The target was a DUF2007 domain-containing protein from Flavobacteriales.

Target sequence: MNQDYILVYEGSLVYSNRIANELISKKINPIVKNTSESARLAGFGIVNEQIIRIFVHLDELVLSKKIIKNLEI

Starting nanobody (VHH) binder, numbered sequentially along the chain: QVKLQESGGGLVQPGGSLRLSCASSVPIIIFSNLGWYRQAPGKQRELVAGIGLLDNANYADSVKGRFTISRDDAKNTVFLQMNSLTTEDTAVYYCNARRDYERSVENYWGQGTQVTVSS

Predicted structure:
């Protein structure tokens, strides 16, 4: 369990890829998790198939918020 | 530890306005979500408004268009502007902050502030 990493985005794969790429370009290394497998296993079909969660280290929260907001998604 | 303190409640006439504040003892940017809940006598606590890290706000249907949630990260404070109040808005209003880690969630609650709408 990583208590120093905080959720900054939850949403689509497409937007998540854009966010992750931009963070990495600014030398921030996010943790990216796919949560859709739980919904599939519970019998929901494809409803939550591409829900992605992005976490960043506490020290990078202010910069990460600016970066993501500048993408205007 | 994390402490949330609500203020701004009180007695107001129908049609009036109140602005609630929630001061945090820690920077609010560390929370994945912040919000306001309310509980009227004999009812369950219900979500009123929430706001995410990216300033994305959501509202209960009963308050849309009348209430506005906002945040001031520099002051570590969350606000709820309440306009066009009715007696149905009478409740204790609670501030909530949520911090999502990879495998766990922490929720923090304030003590609440009473809002009473009465003539």
């Amino acid at each position: 369990m990583n208590q120093d990493y905080i959720l900054v985005y939850e949403g689509s794969l497409v937007y998540s890829n854009r966010i992750a790429n931009e963070l990495i370009s600014k030398k921030i290394n996010p943790i990216v998790k796919n949560t859709s497998e739980s919904a599939r296993l519970a019998g929901f079909g494809i409803v939550n198939e591409q829900i992605i969660r992005i976490f960043v280290h506490l020290d990078e929260l202010v910069l990460s918020k600016k970066i993501i907001k500048n993408l205007e998604i | 530890q994390v402490k949330l303190q609500e203020s701004g409640g009180g007695l107001v006439q129908p049609g009036g306005s109140l602005r609630l504040s929630c001061a945090s003892s820690v920077p609010i940017i560390i929370f994945s979500n912040l919000g306001w809940y309310r509980q009227a006598p004999g009812k369950q606590r219900e979500l009123v408004a929430g706001i995410g890290l990216l300033d994305n706000a959501n509202y209960a249907d009963s308050v849309k268009g009348r209430f506005t949630i906002s945040r001031d990260d520099a002051k570590n404070t969350v606000f709820l502007q309440m306009n066009s109040l009715t007696t149905e808005d009478t409740a204790v209003y609670y501030c909530n902050a949520r911090r999502d880690y990879e495998r766990s969630v922490e929720n923090y609650w304030g003590q609440g502030t009473q809002v009473t709408v009465s003539s």

All structures and mutational effects described here came from computation, and none was measured experimentally.

In step 1, the binder's CDR1 mutation p.Ile29Leu left the prediction essentially unchanged. Both side chains lay against Val62 and Lys65 in a target helix, a surface that apparently accepted either aliphatic isomer. The starting sequence remained the working design.

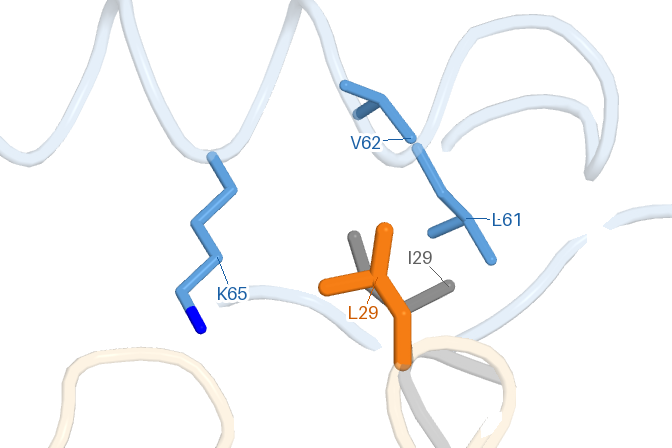
p.Ile29Leu beside target Leu61, Val62 and Lys65, with the old side chain in gray, the new in orange and target residues in blue. Dashes in these pictures mark polar contacts in a single prediction; only those that persist from model to model count as bonds in the text.

Step 2 introduced p.Arg99His in CDR3 and came out level with the working design. Arg99 had only grazed target Ile6 and Leu58, whereas histidine packed against Ile6. Binder Tyr101 lost its own contact with Ile6, which may have offset the gain. Arginine was retained.

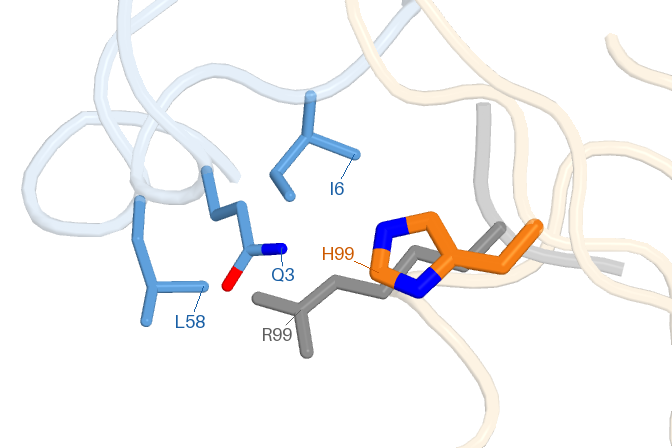
p.Arg99His with target Gln3, Ile6 and Leu58.

Step 3 paired p.Ile29Phe with p.Glu106Ser in CDR3, with no appreciable effect on predicted affinity. The aromatic ring met the same target residues as isoleucine, Val62 and Lys65, while serine gave up a marginal contact with target Gln3. Extra hydrophobic bulk at position 29 brought no evident benefit in this combination, and neither mutation was kept.

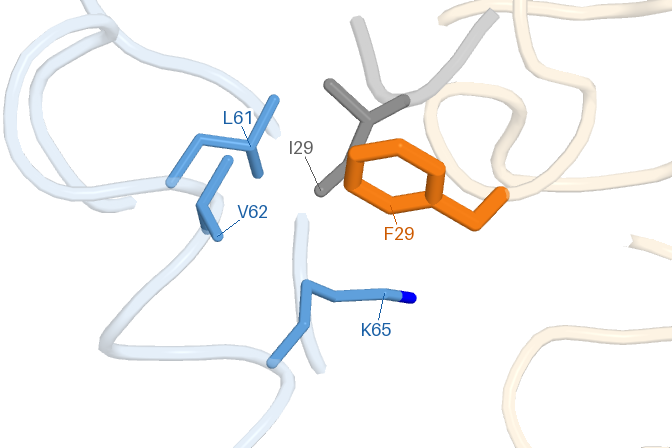
p.Ile29Phe with target Leu61, Val62 and Lys65.

The CDR3 mutation of step 4, p.Asp100Glu, was expected to reduce affinity. Asp100 packed against target Leu7, a strand residue, shared a backbone-to-backbone hydrogen bond with it and formed a salt bridge with target Arg53. Glutamate preserved all of these but brought its charge close to target Glu10. Repulsion from the longer side chain was a plausible cost, and aspartate stayed.

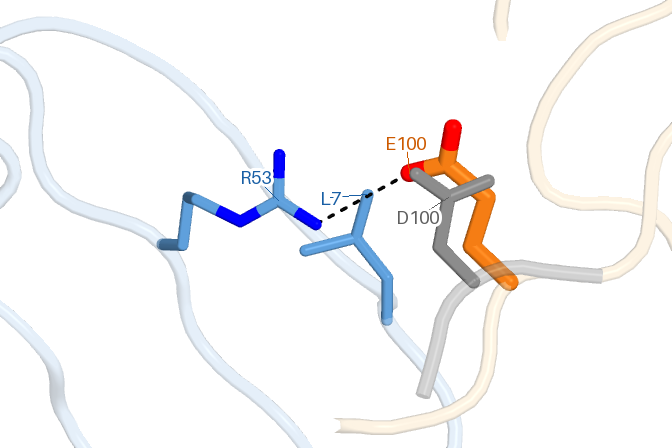
p.Asp100Glu with target Leu7 and Arg53.

With p.Asp100Leu in step 5, the design came out behind in the prediction. No reliable binding pose was obtained, so the new contacts could not be assessed. Leucine resembles aspartate in shape but cannot form a salt bridge. Together with step 4, this suggested that both charge and short reach mattered here, and the mutation was discarded.

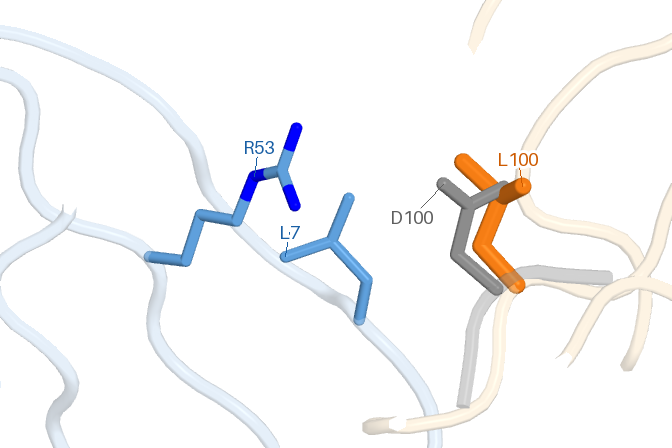
p.Asp100Leu with target Leu7 and Arg53.

Step 6 tested p.Glu102Ala, also in CDR3, which was expected to reduce affinity. Glu102 had rested on the target's strand residues Ile31, Lys33 and Phe55 and formed a salt bridge with Lys33. Alanine kept the Phe55 contact and made a backbone hydrogen bond to Lys33, which apparently could not make up for the lost charge pair and packing. Glutamate was retained.

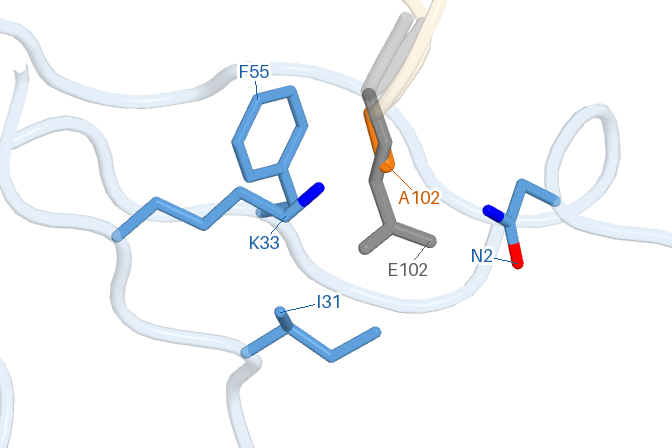
p.Glu102Ala with target Asn2, Ile31, Lys33 and Phe55.

In step 7, p.Ile29Ser together with the CDR2 mutation p.Leu54Ile fell behind the working design in the prediction. Ile54 kept leucine's contacts with target Tyr9 and Ile68 and added Lys69 and Ile73. Ser29, however, left target Val62 and only brushed Lys65, and binder Ile30 lost its hold on target Leu61. Weaker hydrophobic coverage of the helix was a plausible cause, although the mutations were not tested separately. Both were dropped.

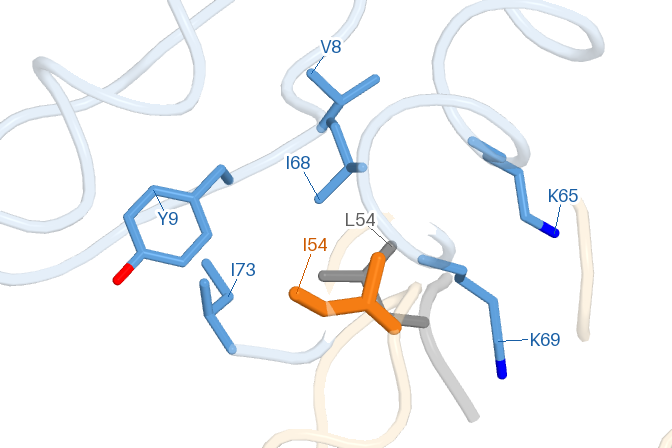
p.Leu54Ile with target Val8, Tyr9, Lys65, Ile68, Lys69 and Ile73.

Step 8 combined p.Arg98Glu and p.Ser104Gly in CDR3 and was expected to reduce affinity. Position 98 had no stable target contact with either charge, and glycine removed only a faint contact with target Gln3. Elsewhere, binder Leu53 moved from target Lys65 toward Leu7 and Tyr9, and binder Leu54 left target Ile68. The contacts offered no clear explanation, and the pair was set aside.

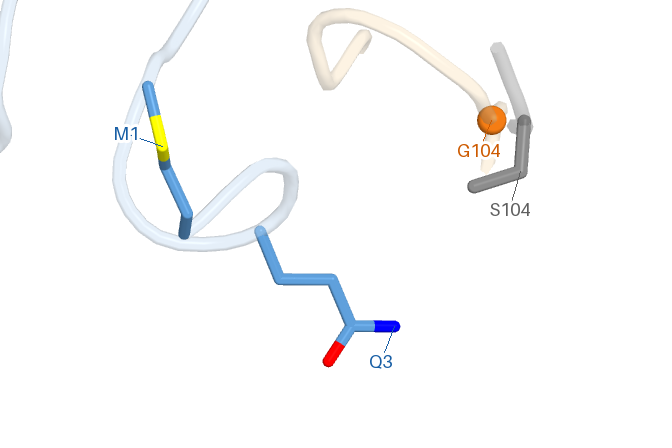
p.Ser104Gly with target Met1 and Gln3.

In step 9, the CDR2 mutation p.Asn56Arg came out ahead in the prediction. Asn56 had made no lasting contact, whereas arginine just reached target Glu10, where a positive charge may have been favorable even without a salt bridge. Binder Ile29 gained packing against target Lys66, and the binder's framework Arg71 no longer sat near the like charge of target Lys65. Leu53 and Leu54 shifted as in step 8, so their movement was unlikely to explain the gain. This variant became the working design.

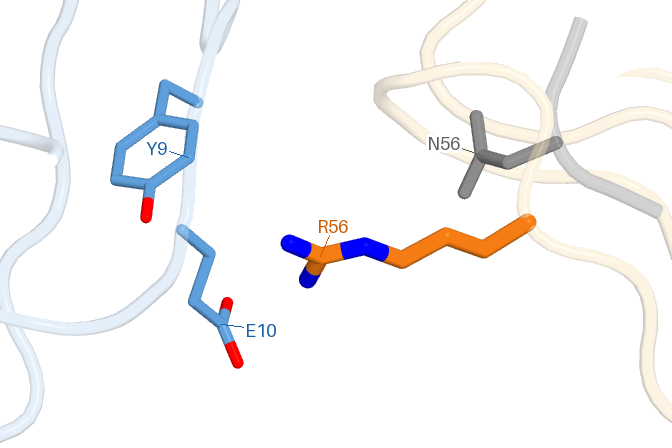
p.Asn56Arg with target Tyr9 and Glu10.

Step 10 added p.Arg103Gln in CDR3, which was expected to enhance affinity. Arg103 had lain near target Lys33, and the neutral glutamine, which made no persistent contact, presumably relieved that repulsion. Binder Arg56 now formed a hydrogen bond to the backbone of target Ile73, Leu54 regained target Ile68, and Ile29 replaced Ile30 against target Leu61. The mutation was carried forward alongside Arg56.

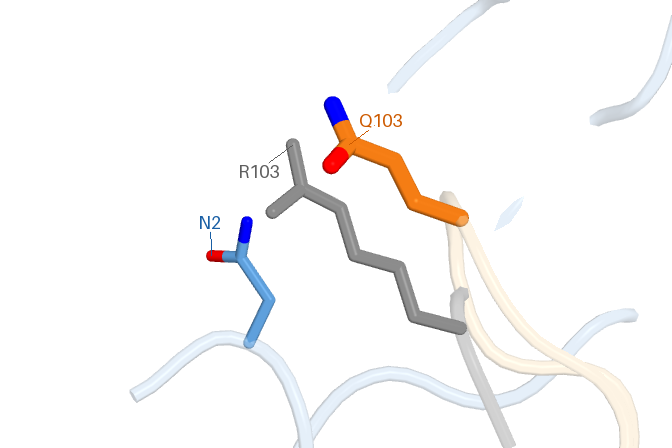
p.Arg103Gln with target Asn2.

Step 11 combined p.Arg99Ile with the reversion p.Gln103Arg and came out ahead of the working design in the prediction. Isoleucine exchanged a hydrogen bond to the backbone of target Gln3 for a light touch on Ile6, and Arg103 again approached target Lys33. Binder Asp100 recovered its backbone hydrogen bond with target Leu7, while Tyr101 and Ile30 returned to target Ile6 and Leu61, respectively. The variant differed from that of step 9 only at position 99, which pointed to isoleucine as the source of the gain. Its β-branched side chain may have favored an extended backbone beside the target strand. Both mutations entered the working design.

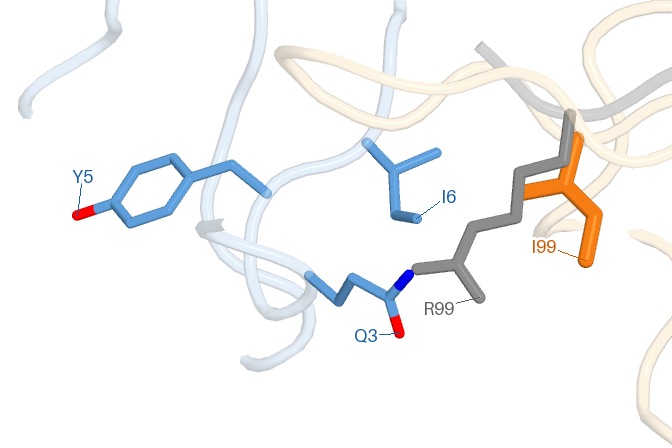
p.Arg99Ile with target Gln3, Tyr5 and Ile6.

Tested alone in step 12, p.Ser104Gly made no clear difference to the prediction. Neither residue engaged the target consistently, although binder Glu102 regained target Phe55 and Arg103 moved away from target Lys33. The result hinted that p.Arg98Glu had caused the setback in step 8, though the background sequence had since changed. Ser104 was kept.

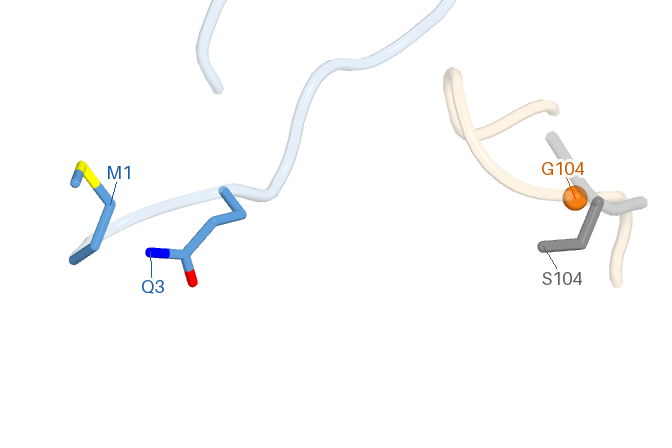
p.Ser104Gly with target Met1 and Gln3.

Step 13 shortened a CDR1 side chain through p.Ile30Val, and predicted affinity held steady. Valine packed against target Leu61 as isoleucine had, suggesting that this contact did not need the extra carbon. The working design kept Ile30.

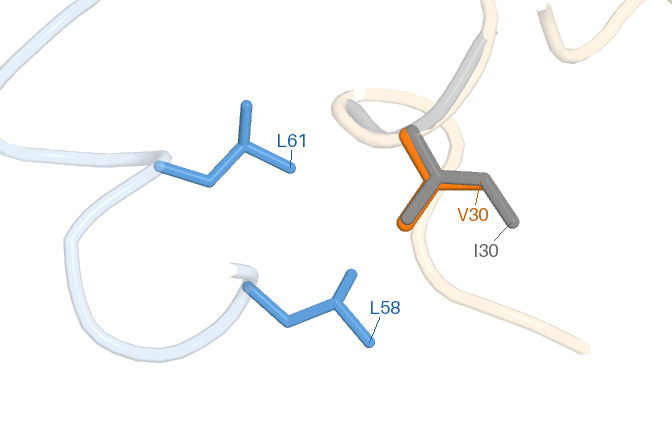
p.Ile30Val with target Leu58 and Leu61.

The mutation in step 14, p.Arg56Lys, was neutral in the prediction. Lysine lost arginine's hydrogen bond to the backbone of target Ile73 and merely skimmed that residue. The shared positive charge and long reach therefore seemed more important than the particular bond. Arginine stayed in place.

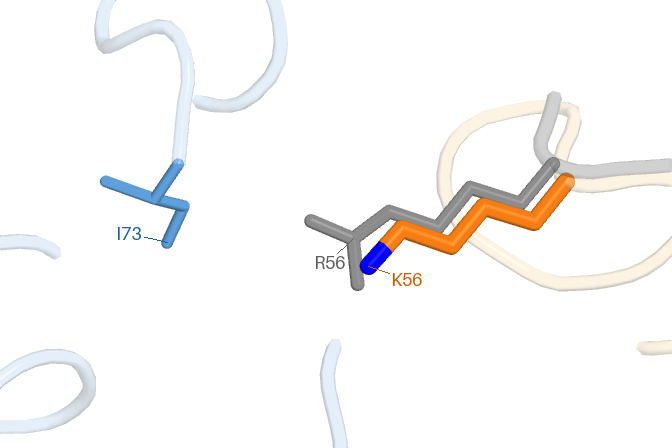
p.Arg56Lys with target Ile73.

In step 15, the CDR1 mutation p.Phe31Glu was expected to reduce affinity. Phe31 had been in slight contact with target Lys65, while glutamate lay against Leu58 and formed no salt bridge. Binder Ile29 lost its packing on target Val62 and Lys65 and its backbone hydrogen bond to Lys65, although binder Ile30 and Leu53 gained contacts with that lysine. Phenylalanine may have supported the loop's shape, and a carboxylate was probably ill suited to a leucine neighbor. The mutation was rejected.

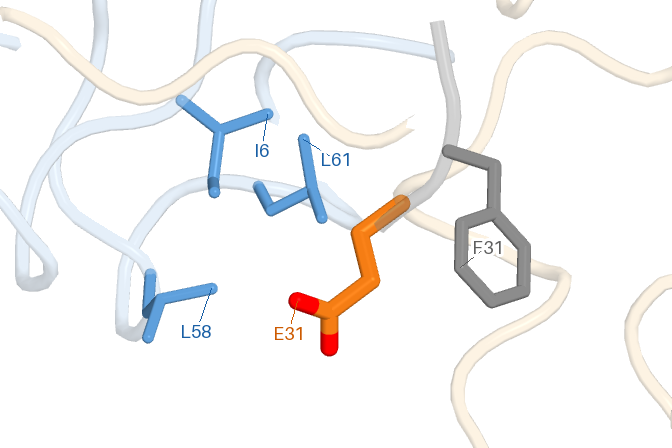
p.Phe31Glu with target Ile6, Leu58 and Leu61.

With p.Ile99Tyr, step 16 came out behind in the prediction. Tyrosine made more direct contact than isoleucine, packing against target Ile6 and forming a hydrogen bond to the backbone of Gln3. However, binder Tyr101 lost Ile6, as it had with histidine in step 2. A ring at position 99 apparently competed with Tyr101 for the same surface, and isoleucine was retained.

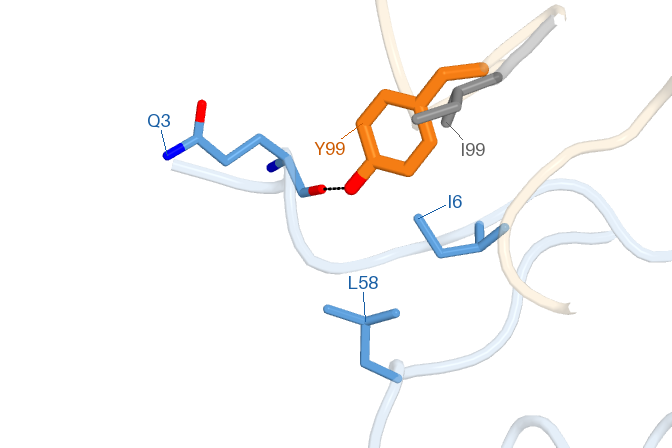
p.Ile99Tyr with target Gln3, Ile6 and Leu58.

Step 17 joined p.Ile99Met to p.Asp100Phe and was expected to reduce affinity sharply. Methionine packed against target Ile6, and phenylalanine maintained both the packing and the backbone hydrogen bond with target Leu7, so the contacts did not account for the decline. Loss of the short acidic side chain would fit steps 4 and 5, but the effect could not be separated from the loss of Ile99. Neither mutation was adopted.

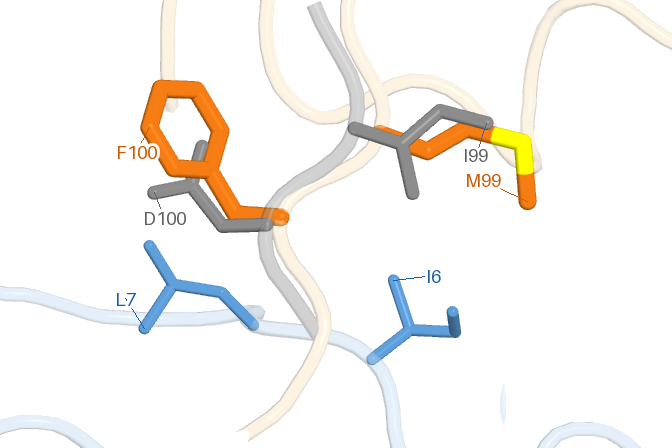
p.Ile99Met and p.Asp100Phe with target Ile6 and Leu7.

The best design overall was that of step 11, which differed from the start by p.Asn56Arg and p.Arg99Ile. It came out far ahead of the starting nanobody in the prediction, and its interface was modelled with confidence.

Final sequence: QVKLQESGGGLVQPGGSLRLSCASSVPIIIFSNLGWYRQAPGKQRELVAGIGLLDRANYADSVKGRFTISRDDAKNTVFLQMNSLTTEDTAVYYCNARIDYERSVENYWGQGTQVTVSS

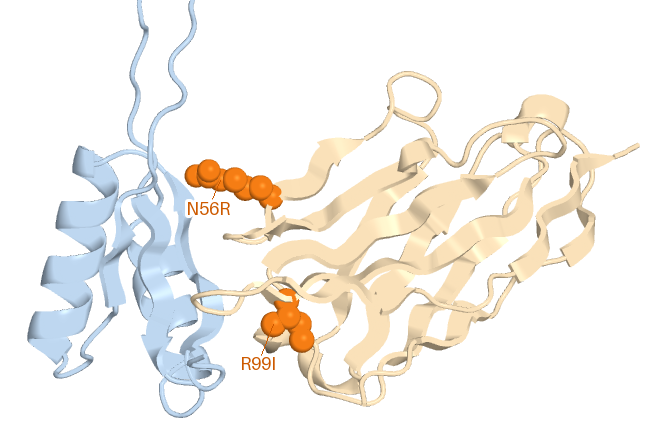
The final complex, with the target in pale blue, the binder in pale orange and the side chains that differ from the start as orange spheres.

On the target's helical surface, the predictions favored hydrophobic binder residues at positions 29 and 30, covering Leu61, Val62 and Lys65. Leucine at 29 and valine at 30 served as well as isoleucine. In CDR2, binder Leu53 and Leu54 covered target Leu7, Val8, Tyr9 and Ile68, and Asp55 paired with target Lys69, although these positions were never varied individually. Position 56 was best filled by a long, positively charged residue near target Glu10 and Ile73.

Along the target's strands, the predictions favored isoleucine at binder position 99, leaving target Ile6 available to Tyr101. They also favored aspartate at 100 beside target Leu7, even though its salt bridge with target Arg53 was absent from the final model, and glutamate at 102 against target Ile31 and Lys33. Glutamine at 103 avoided a like-charge approach to Lys33 and was beneficial in step 10, but was not tried with Ile99. The predictions argued against a longer or hydrophobic residue at 100, tyrosine at 99, alanine at 102 and glutamate at 31. On the less direct evidence of paired mutations, they also disfavored serine at 29 and glutamate at 98.